Scientist: A phenylalanine stands out on this target, an Hpt domain-containing protein from Gammaproteobacteria, with the first and third helices of our 83-residue minibinder gathered against it.

The target is: MDAELDNELRQDFLVEAGELLQRLDEQLVGLEAAPGDGELLNAVFRAFHTVKGGAGFLALEPMVLLCHHAEDLLNEARNGKLVLGAVQMDALLQALDLLNGMMVAVGAAAPLQTPPPALLAALLPQARPVAAAAPAPPVVAASSSIDDSEFEALLE

The starting binder is: SGMERYLRRLRRLARRVGSAEAIRQVEEIEEAAKTREGARAVFRALMAVDQEMPDVDENNLDAVARGLSRAYELFLEEYRRLQ

Predicted complex (target, then binder):
């Protein structure tokens, strides 16, 4: 709305989210070494959640979409519904790489890259081998925090 | 704007909590957000509260009330820093 306010909020976001993403890099390395560490799972979840919140304030929809998928995966892991394996950790590291690129785009006031569908699919809780990423029954997604219609809209 | 959407959500949550305190806190936040400095303070406070309380269940009114109070406390801290 007010261009100066938008720029100031964008700069505040770049500072705050940038610090979270820097810590997230170290935390994901630690989580790769200790996938069952509940404290680390919670910390990684919080980082994605907070970046999503700030991105939502600024209407940075590609970032919101990506963080939402990462957040859902981590929520499944911290609730004990899955163990983060190599596929999930690789997807989370790719998500972090893409988020860092999006931060550069935010700082340049440039369009954000839409998350690749293959990355979003790899972040789904049922993703194991890439070839097995065929649509899982929607009922599983309905038992989480978002209903099926809302979740499917986010994938577009 | 995304700020306006967030403020409307806060107002709805305060009304669901129903306490005069929650309503007053959100009204002060909304009024402050009309200035550039206040809007900045509000944004920083809300990001900080999301970091502290990421799992607030909106159906748990006690948790919502605590989240609103914490956002208000952080808003006051940020607003003073900008003075």
């Amino acid at each position: 709305m007010d261009a100066e306010l938008d720029n100031e909020l964008r700069q505040d976001f770049l500072v705050e989210a940038g610090e979270l993403l820097q810590r997230l890099d170290e935390q994901l390395v630690g989580l790769e070494a200790a996938p069952g560490d509940g404290e680390l799972l919670n910390a990684v979840f919080r980082a994605f959640h907070t970046v999503k919140g700030g991105a939502g304030f600024l209407a940075l929809e590609p970032m919101v979409l990506l963080c939402h998928h990462a957040e859902d995966l981590l929520n499944e892991a911290r609730n004990g519904k899955l163990v983060l394996g190599a596929v999930q950790m690789d997807a989370l590291l790719q998500a972090l790489d893409l988020l860092n690129g999006m931060m550069v785009a935010v700082g340049a006031a440039a369009p954000l890259q839409t998350p690749p569908p293959a990355l979003l699919a790899a972040l789904l809780p049922q993703a194991r081998p890439v070839a097995a990423a065929a649509p899982a029954p929607p009922v599983v997604a309905a038992s989480s925090s978002i209903d099926d219609s809302e979740f499917e809209a986010l994938l577009e | 704007s995304g700020m306006e959407r967030y403020l409307r959500r806060l107002r709805r949550l305060a009304r669901r909590v129903g306490s005069a305190e929650a309503i007053r806190q959100v009204e002060e936040i909304e009024e402050a957000a009309k200035t550039r400095e206040g809007a900045r303070a509000v944004f920083r406070a809300l990001m900080a509260v999301d970091q502290e309380m990421p799992d607030v269940d909106e159906n748990n009114l006690d948790a919502v009330a605590r989240g609103l109070s914490r956002a208000y406390e952080l808003f006051l801290e940020e607003y003073r820093r900008l003075q």

Colleague: That is target F57. Every structure and binding effect here is computed, and however believable, none is measured. Each step edits the template, meaning the best design so far.

Scientist: What about R40->W? This third-helix arginine rests on target L9 and D12 and forms a salt bridge with D12.

Colleague: The predicted effect is negative, and no reliable binding pose emerges. Tryptophan cannot pair with the aspartate, and its bulk may fit poorly.

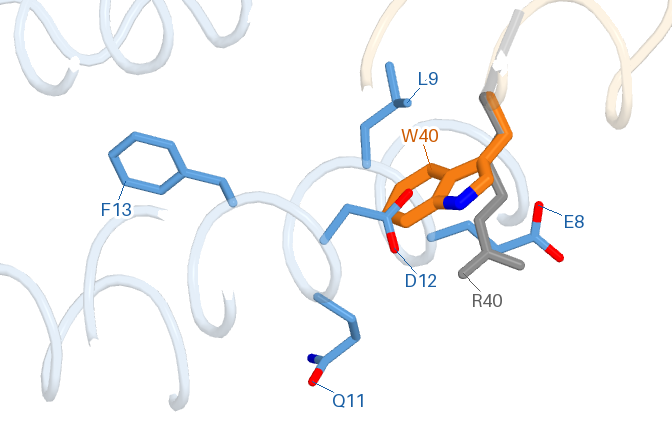
R40->W overlaid on the earlier pose near target L9 and D12, with the old side chain gray, the new one orange and target residues blue. Throughout, dashed lines are the polar contacts of just the one model drawn; the discussion ignores those that don't recur across predictions.

Scientist: And P54->K? This loop proline lies against target F45, R46 and H49.

Colleague: Strongly negative in the prediction, with the binder's placement left uncertain. A positive charge near target R46 may be unwelcome, and the loop may miss proline's rigidity.

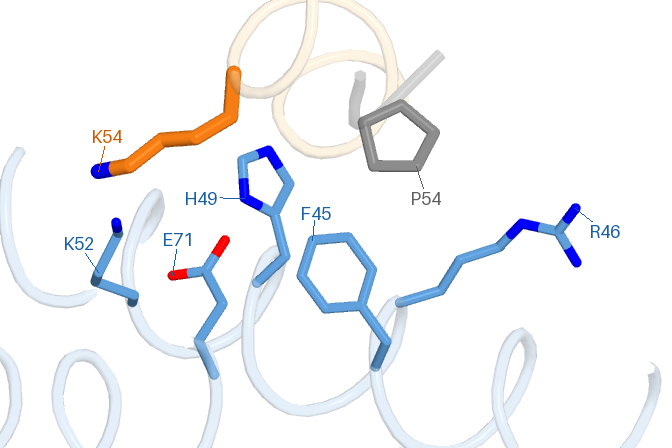
P54->K overlaid on the earlier pose near target F45, R46 and H49.

Scientist: In the first helix, M3 touches target F57. What does M3->W do?

Colleague: Its predicted effect is neutral. Tryptophan keeps F57, forms a backbone hydrogen bond with it and reaches target L9, while binder R40 loses its packing on target D12. Extra bulk seems merely tolerated.

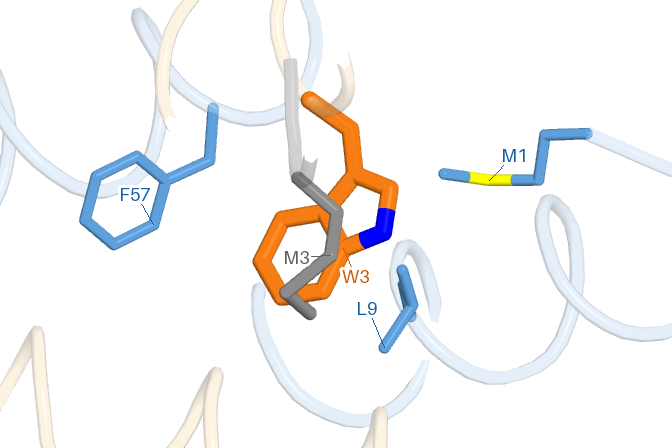
M3->W with target M1, L9 and F57.

Scientist: Take M47->E, where the third helix meets target F13.

Colleague: That has a large negative predicted effect and yields no convincing pose. It probably forces a carboxylate against a hydrophobic ring, with acidic target E16 nearby.

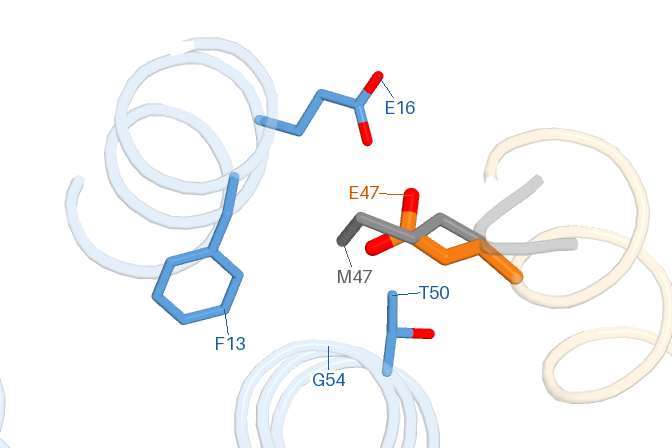
M47->E with target F13, E16, T50 and G54.

Scientist: Y6, in the first helix, also leans on target F57. How does Y6->F fare?

Colleague: The predicted effect is strongly positive, so F6 enters the template. The ring still meets F57, and binder R5 gains a salt bridge with target E152. Dropping the hydroxyl may avoid burying a polar group, though the contacts alone hardly explain so large a gain.

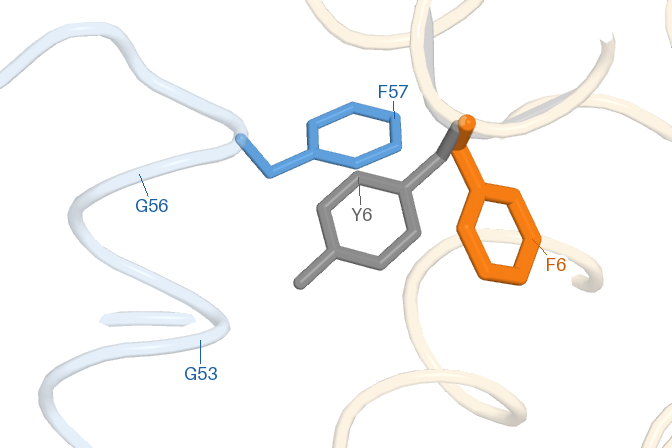
Y6->F with target G53, G56 and F57.

Scientist: What of A39->L? The third-helix alanine sits against target L5.

Colleague: Here the prediction is sharply negative. Leucine adds target L9 and F57, but binder R5 loses a hydrogen bond to the backbone of target G56. The larger side chain may wedge a close fit apart.

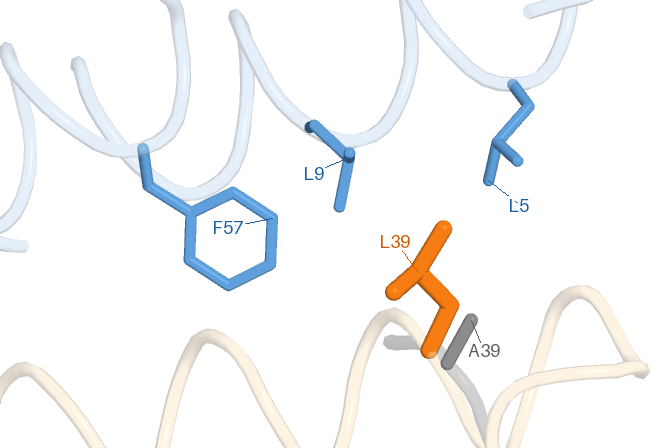
A39->L with target L5, L9 and F57.

Scientist: Further along that helix, L46 contacts target F57. Suppose L46->Y?

Colleague: A negative effect is predicted. Tyrosine keeps F57 and hydrogen bonds to target E156 and the G53 backbone, while binder R5 loses target E152. The new bonds apparently cannot make up for leucine's fit.

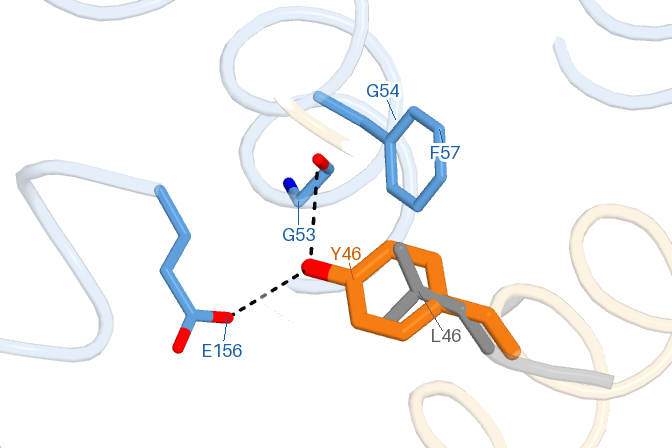
L46->Y with target G53, F57 and E156.

Scientist: How about D50->L, a third-helix aspartate lying against target H49?

Colleague: The predicted effect is positive, and the template takes L50. Leucine covers target H49, T50 and G53, although binder Q51 loses its hydrogen bond to T50. Glycine leaves the target helix exposed, which probably suits a nonpolar neighbor better than a charge that needs water.

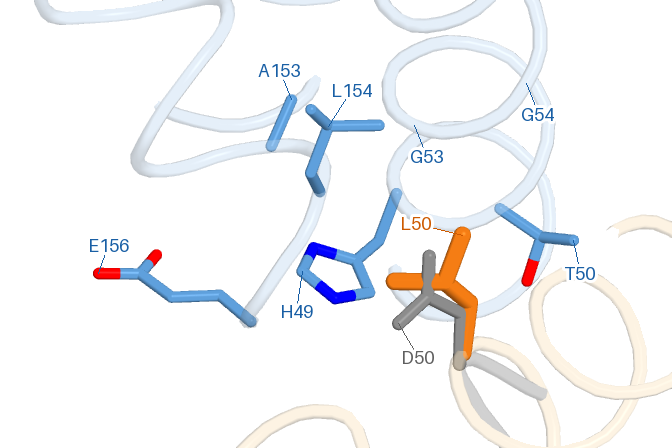
D50->L with target H49, T50 and G53.

Scientist: D62, in the fourth helix, has no lasting target contact. What happens with D62->E?

Colleague: The predicted effect is negligible. Glutamate keeps the charge and likewise stays clear of the target.

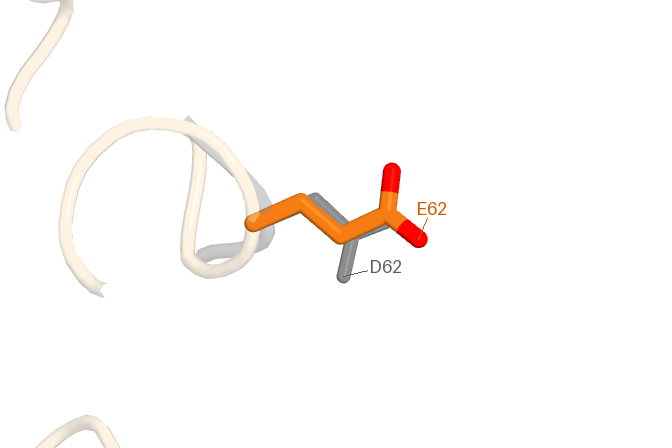
D62->E, with no target residue close enough to show.

Scientist: Consider F43->L. This third-helix ring touches target L9, D12, F13, G54, F57 and L58.

Colleague: It comes out positive in the prediction, and L43 joins the template. Leucine retains only L9 and F57, while binder M3 gains target M1 and a backbone hydrogen bond with F57. A smaller side chain may let the surrounding surfaces settle together.

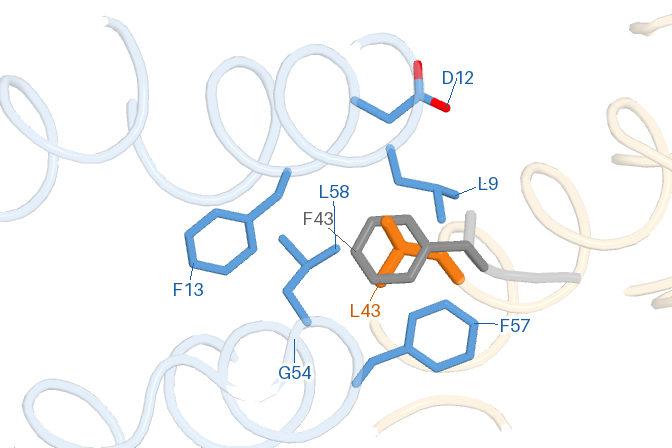
F43->L with target L9, D12, F13 and F57.

Scientist: And L13->V, at a first-helix position without steady target contact?

Colleague: Neutral, as predicted effects go. Valine makes no steady contact either, and binder R36 loses a salt bridge with target D2 at no apparent cost.

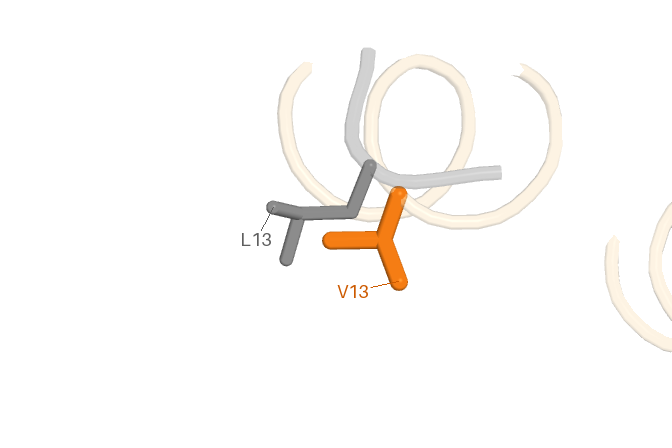
L13->V, with no target residue within drawing range.

Scientist: R5, in the first helix, lies along target D148, F151 and E152, pairing with D148. What does R5->N bring?

Colleague: Essentially no predicted effect. Asparagine only grazes E152, which suggests the salt bridge is dispensable.

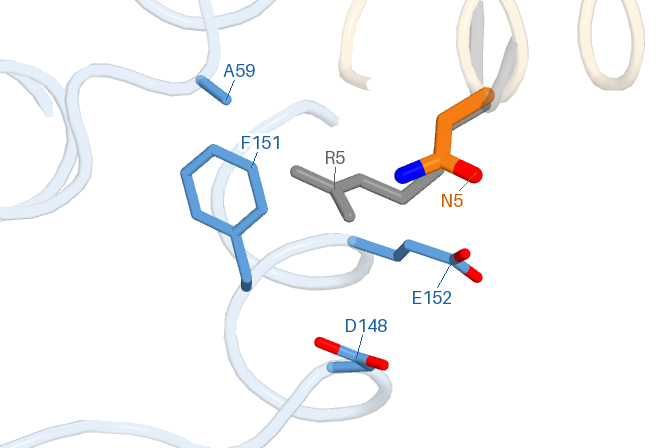
R5->N with target D148, F151 and E152.

Scientist: What about Q51->E? This third-helix glutamine touches target L20 and T50 and hydrogen bonds to T50.

Colleague: The predicted effect is neutral. Glutamate stays on T50, with a backbone hydrogen bond, and pairs with target R23, but leaves L20. The gains and losses may cancel.

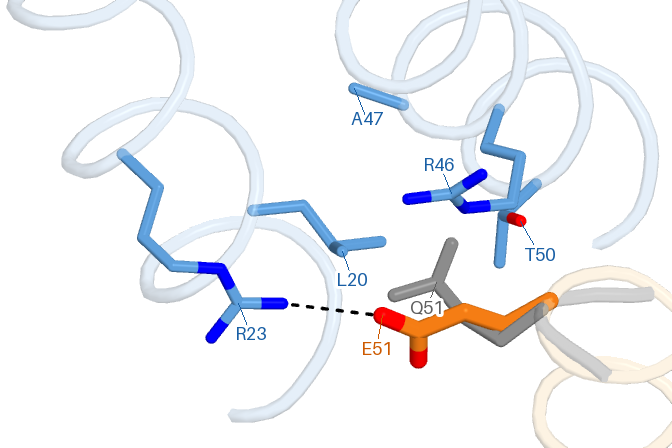
Q51->E with target L20, R23 and T50.

Scientist: Back to L46, still on target F57. How does L46->W do?

Colleague: Negative, according to the prediction. Tryptophan merely brushes target G53 and F57, and binder M3 loses its backbone hydrogen bond with F57. The broad ring seems unable to nestle where leucine does.

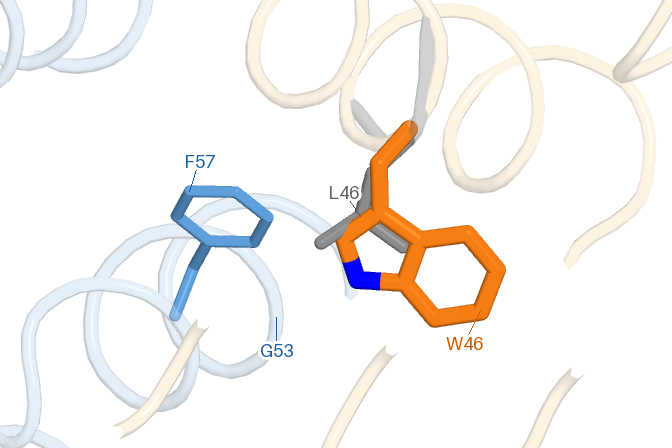
L46->W with target G53 and F57.

Scientist: And L46->I, at that same contact with target F57?

Colleague: Its predicted effect is negative too. Isoleucine still touches F57, while binder Q51 loses its packing on target T50. Since both aromatics and an isomer fall short, leucine's particular shape probably matters. The template keeps it.

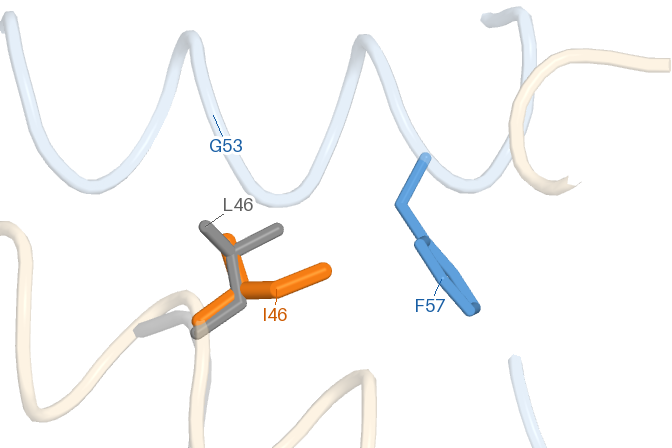
L46->I with target G53 and F57.

Scientist: Loop residue P54 rests on target F45, R46 and H49, with a backbone hydrogen bond to H49. What follows from P54->W?

Colleague: The prediction shows no real effect. Tryptophan keeps F45 and R46, gives up H49 and reaches target N42 and R78. Proline is evidently replaceable, so lysine's trouble more likely comes from its charge.

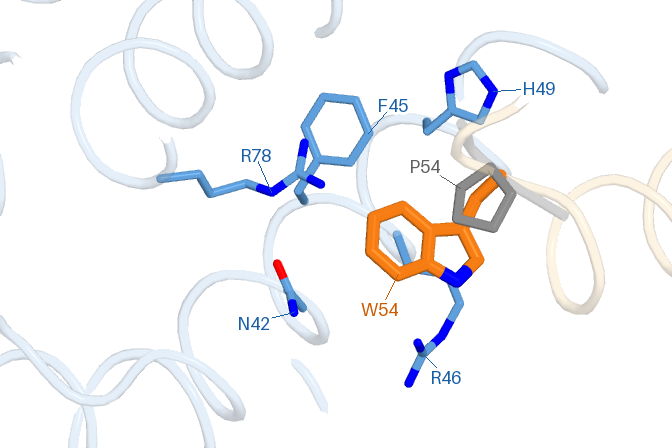
P54->W with target N42, F45, R46, H49 and R78.

Scientist: Then R5->K, where arginine touches target D148, F151 and E152?

Colleague: Another neutral predicted effect. Lysine keeps just D148, salt bridge included. Together with the asparagine result, this suggests a permissive position.

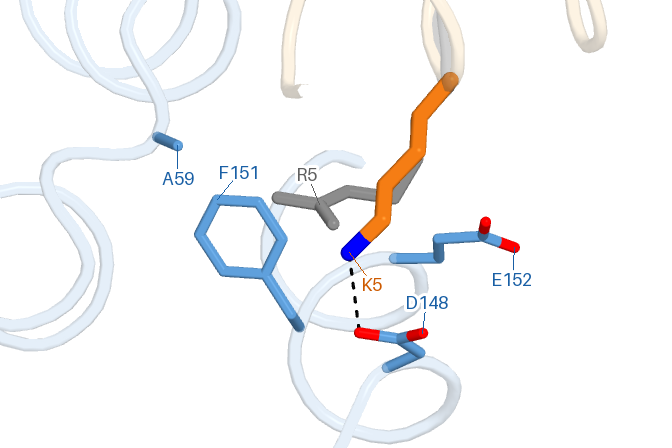
R5->K with target D148, F151 and E152.

Scientist: L43 now sits against target L9 and F57. How about L43->M?

Colleague: The effect is predicted to be negative. Methionine also reaches target D12, F13 and L58, much as phenylalanine does. Both rank below leucine, so a compact side chain seems more useful here than long reach.

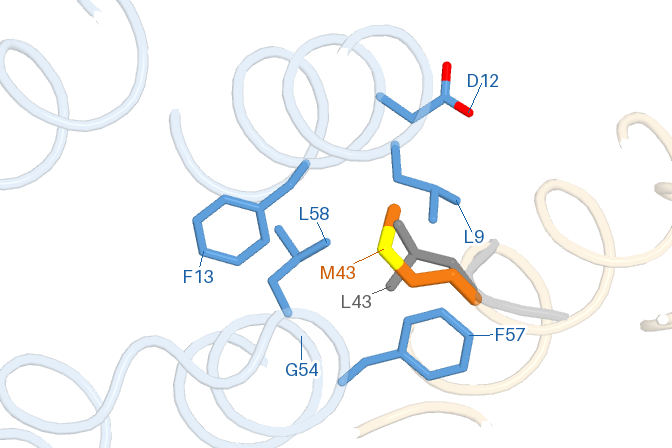
L43->M with target L9, D12, F13, F57 and L58.

Scientist: R9, in the first helix, just skims target L155 and E156. What does R9->Q change?

Colleague: Little, as the predicted effect is neutral. Glutamine only skims E156, so this position probably contributes little.

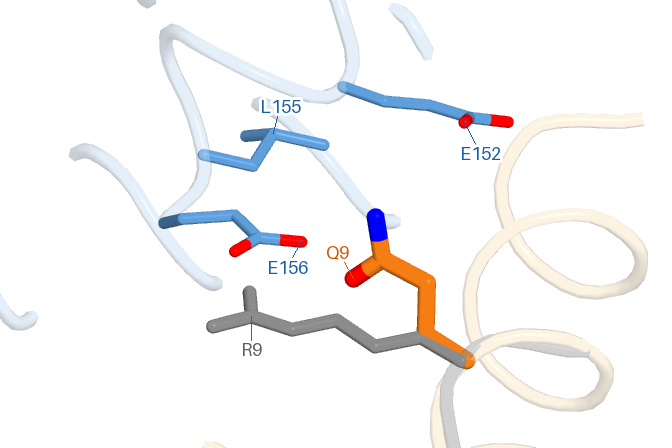
R9->Q with target E152, L155 and E156.

Scientist: Which design comes out best overall?

Colleague: The template carrying Y6->F, D50->L and F43->L. It is predicted to bind far better than the start, with a confidently modelled interface.

Its sequence is: SGMERFLRRLRRLARRVGSAEAIRQVEEIEEAAKTREGARAVLRALMAVLQEMPDVDENNLDAVARGLSRAYELFLEEYRRLQ

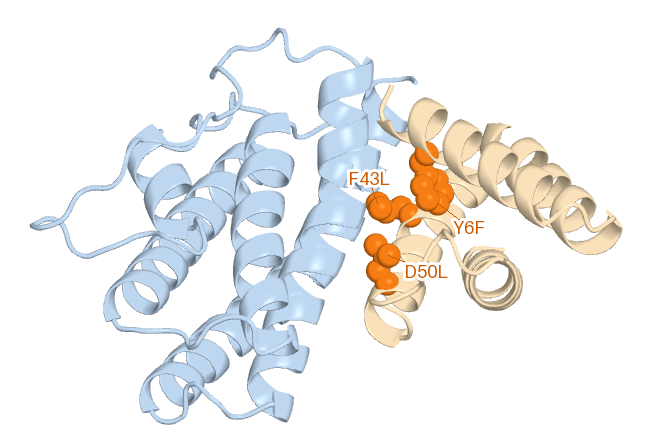
The whole final complex, with the target pale blue, the binder pale orange and side chains that differ from the start as orange spheres.

Scientist: So what does this target want from a binder?

Colleague: The predictions favor closely fitted nonpolar side chains around target F57: phenylalanine at binder position 6 and leucine at 43 and 46. They also favor small alanine at 39 against target L5, methionine at 47 against target F13, and leucine at 50 over target H49, T50 and G53.

Around that core, they favor keeping binder R40 paired with target D12, and proline or tryptophan at 54. Binder R36, R44 and D55 also form modelled salt bridges, though no edit tests them. Binder positions 3, 5, 9, 13, 51 and 62 tolerate the replacements tried.

The predictions argue against acids at binder 47 and 50, lysine at 54, a ring hydroxyl at 6, and extra bulk at 39, 40, 43 or 46. Around target F57, they reward fit more than added contacts.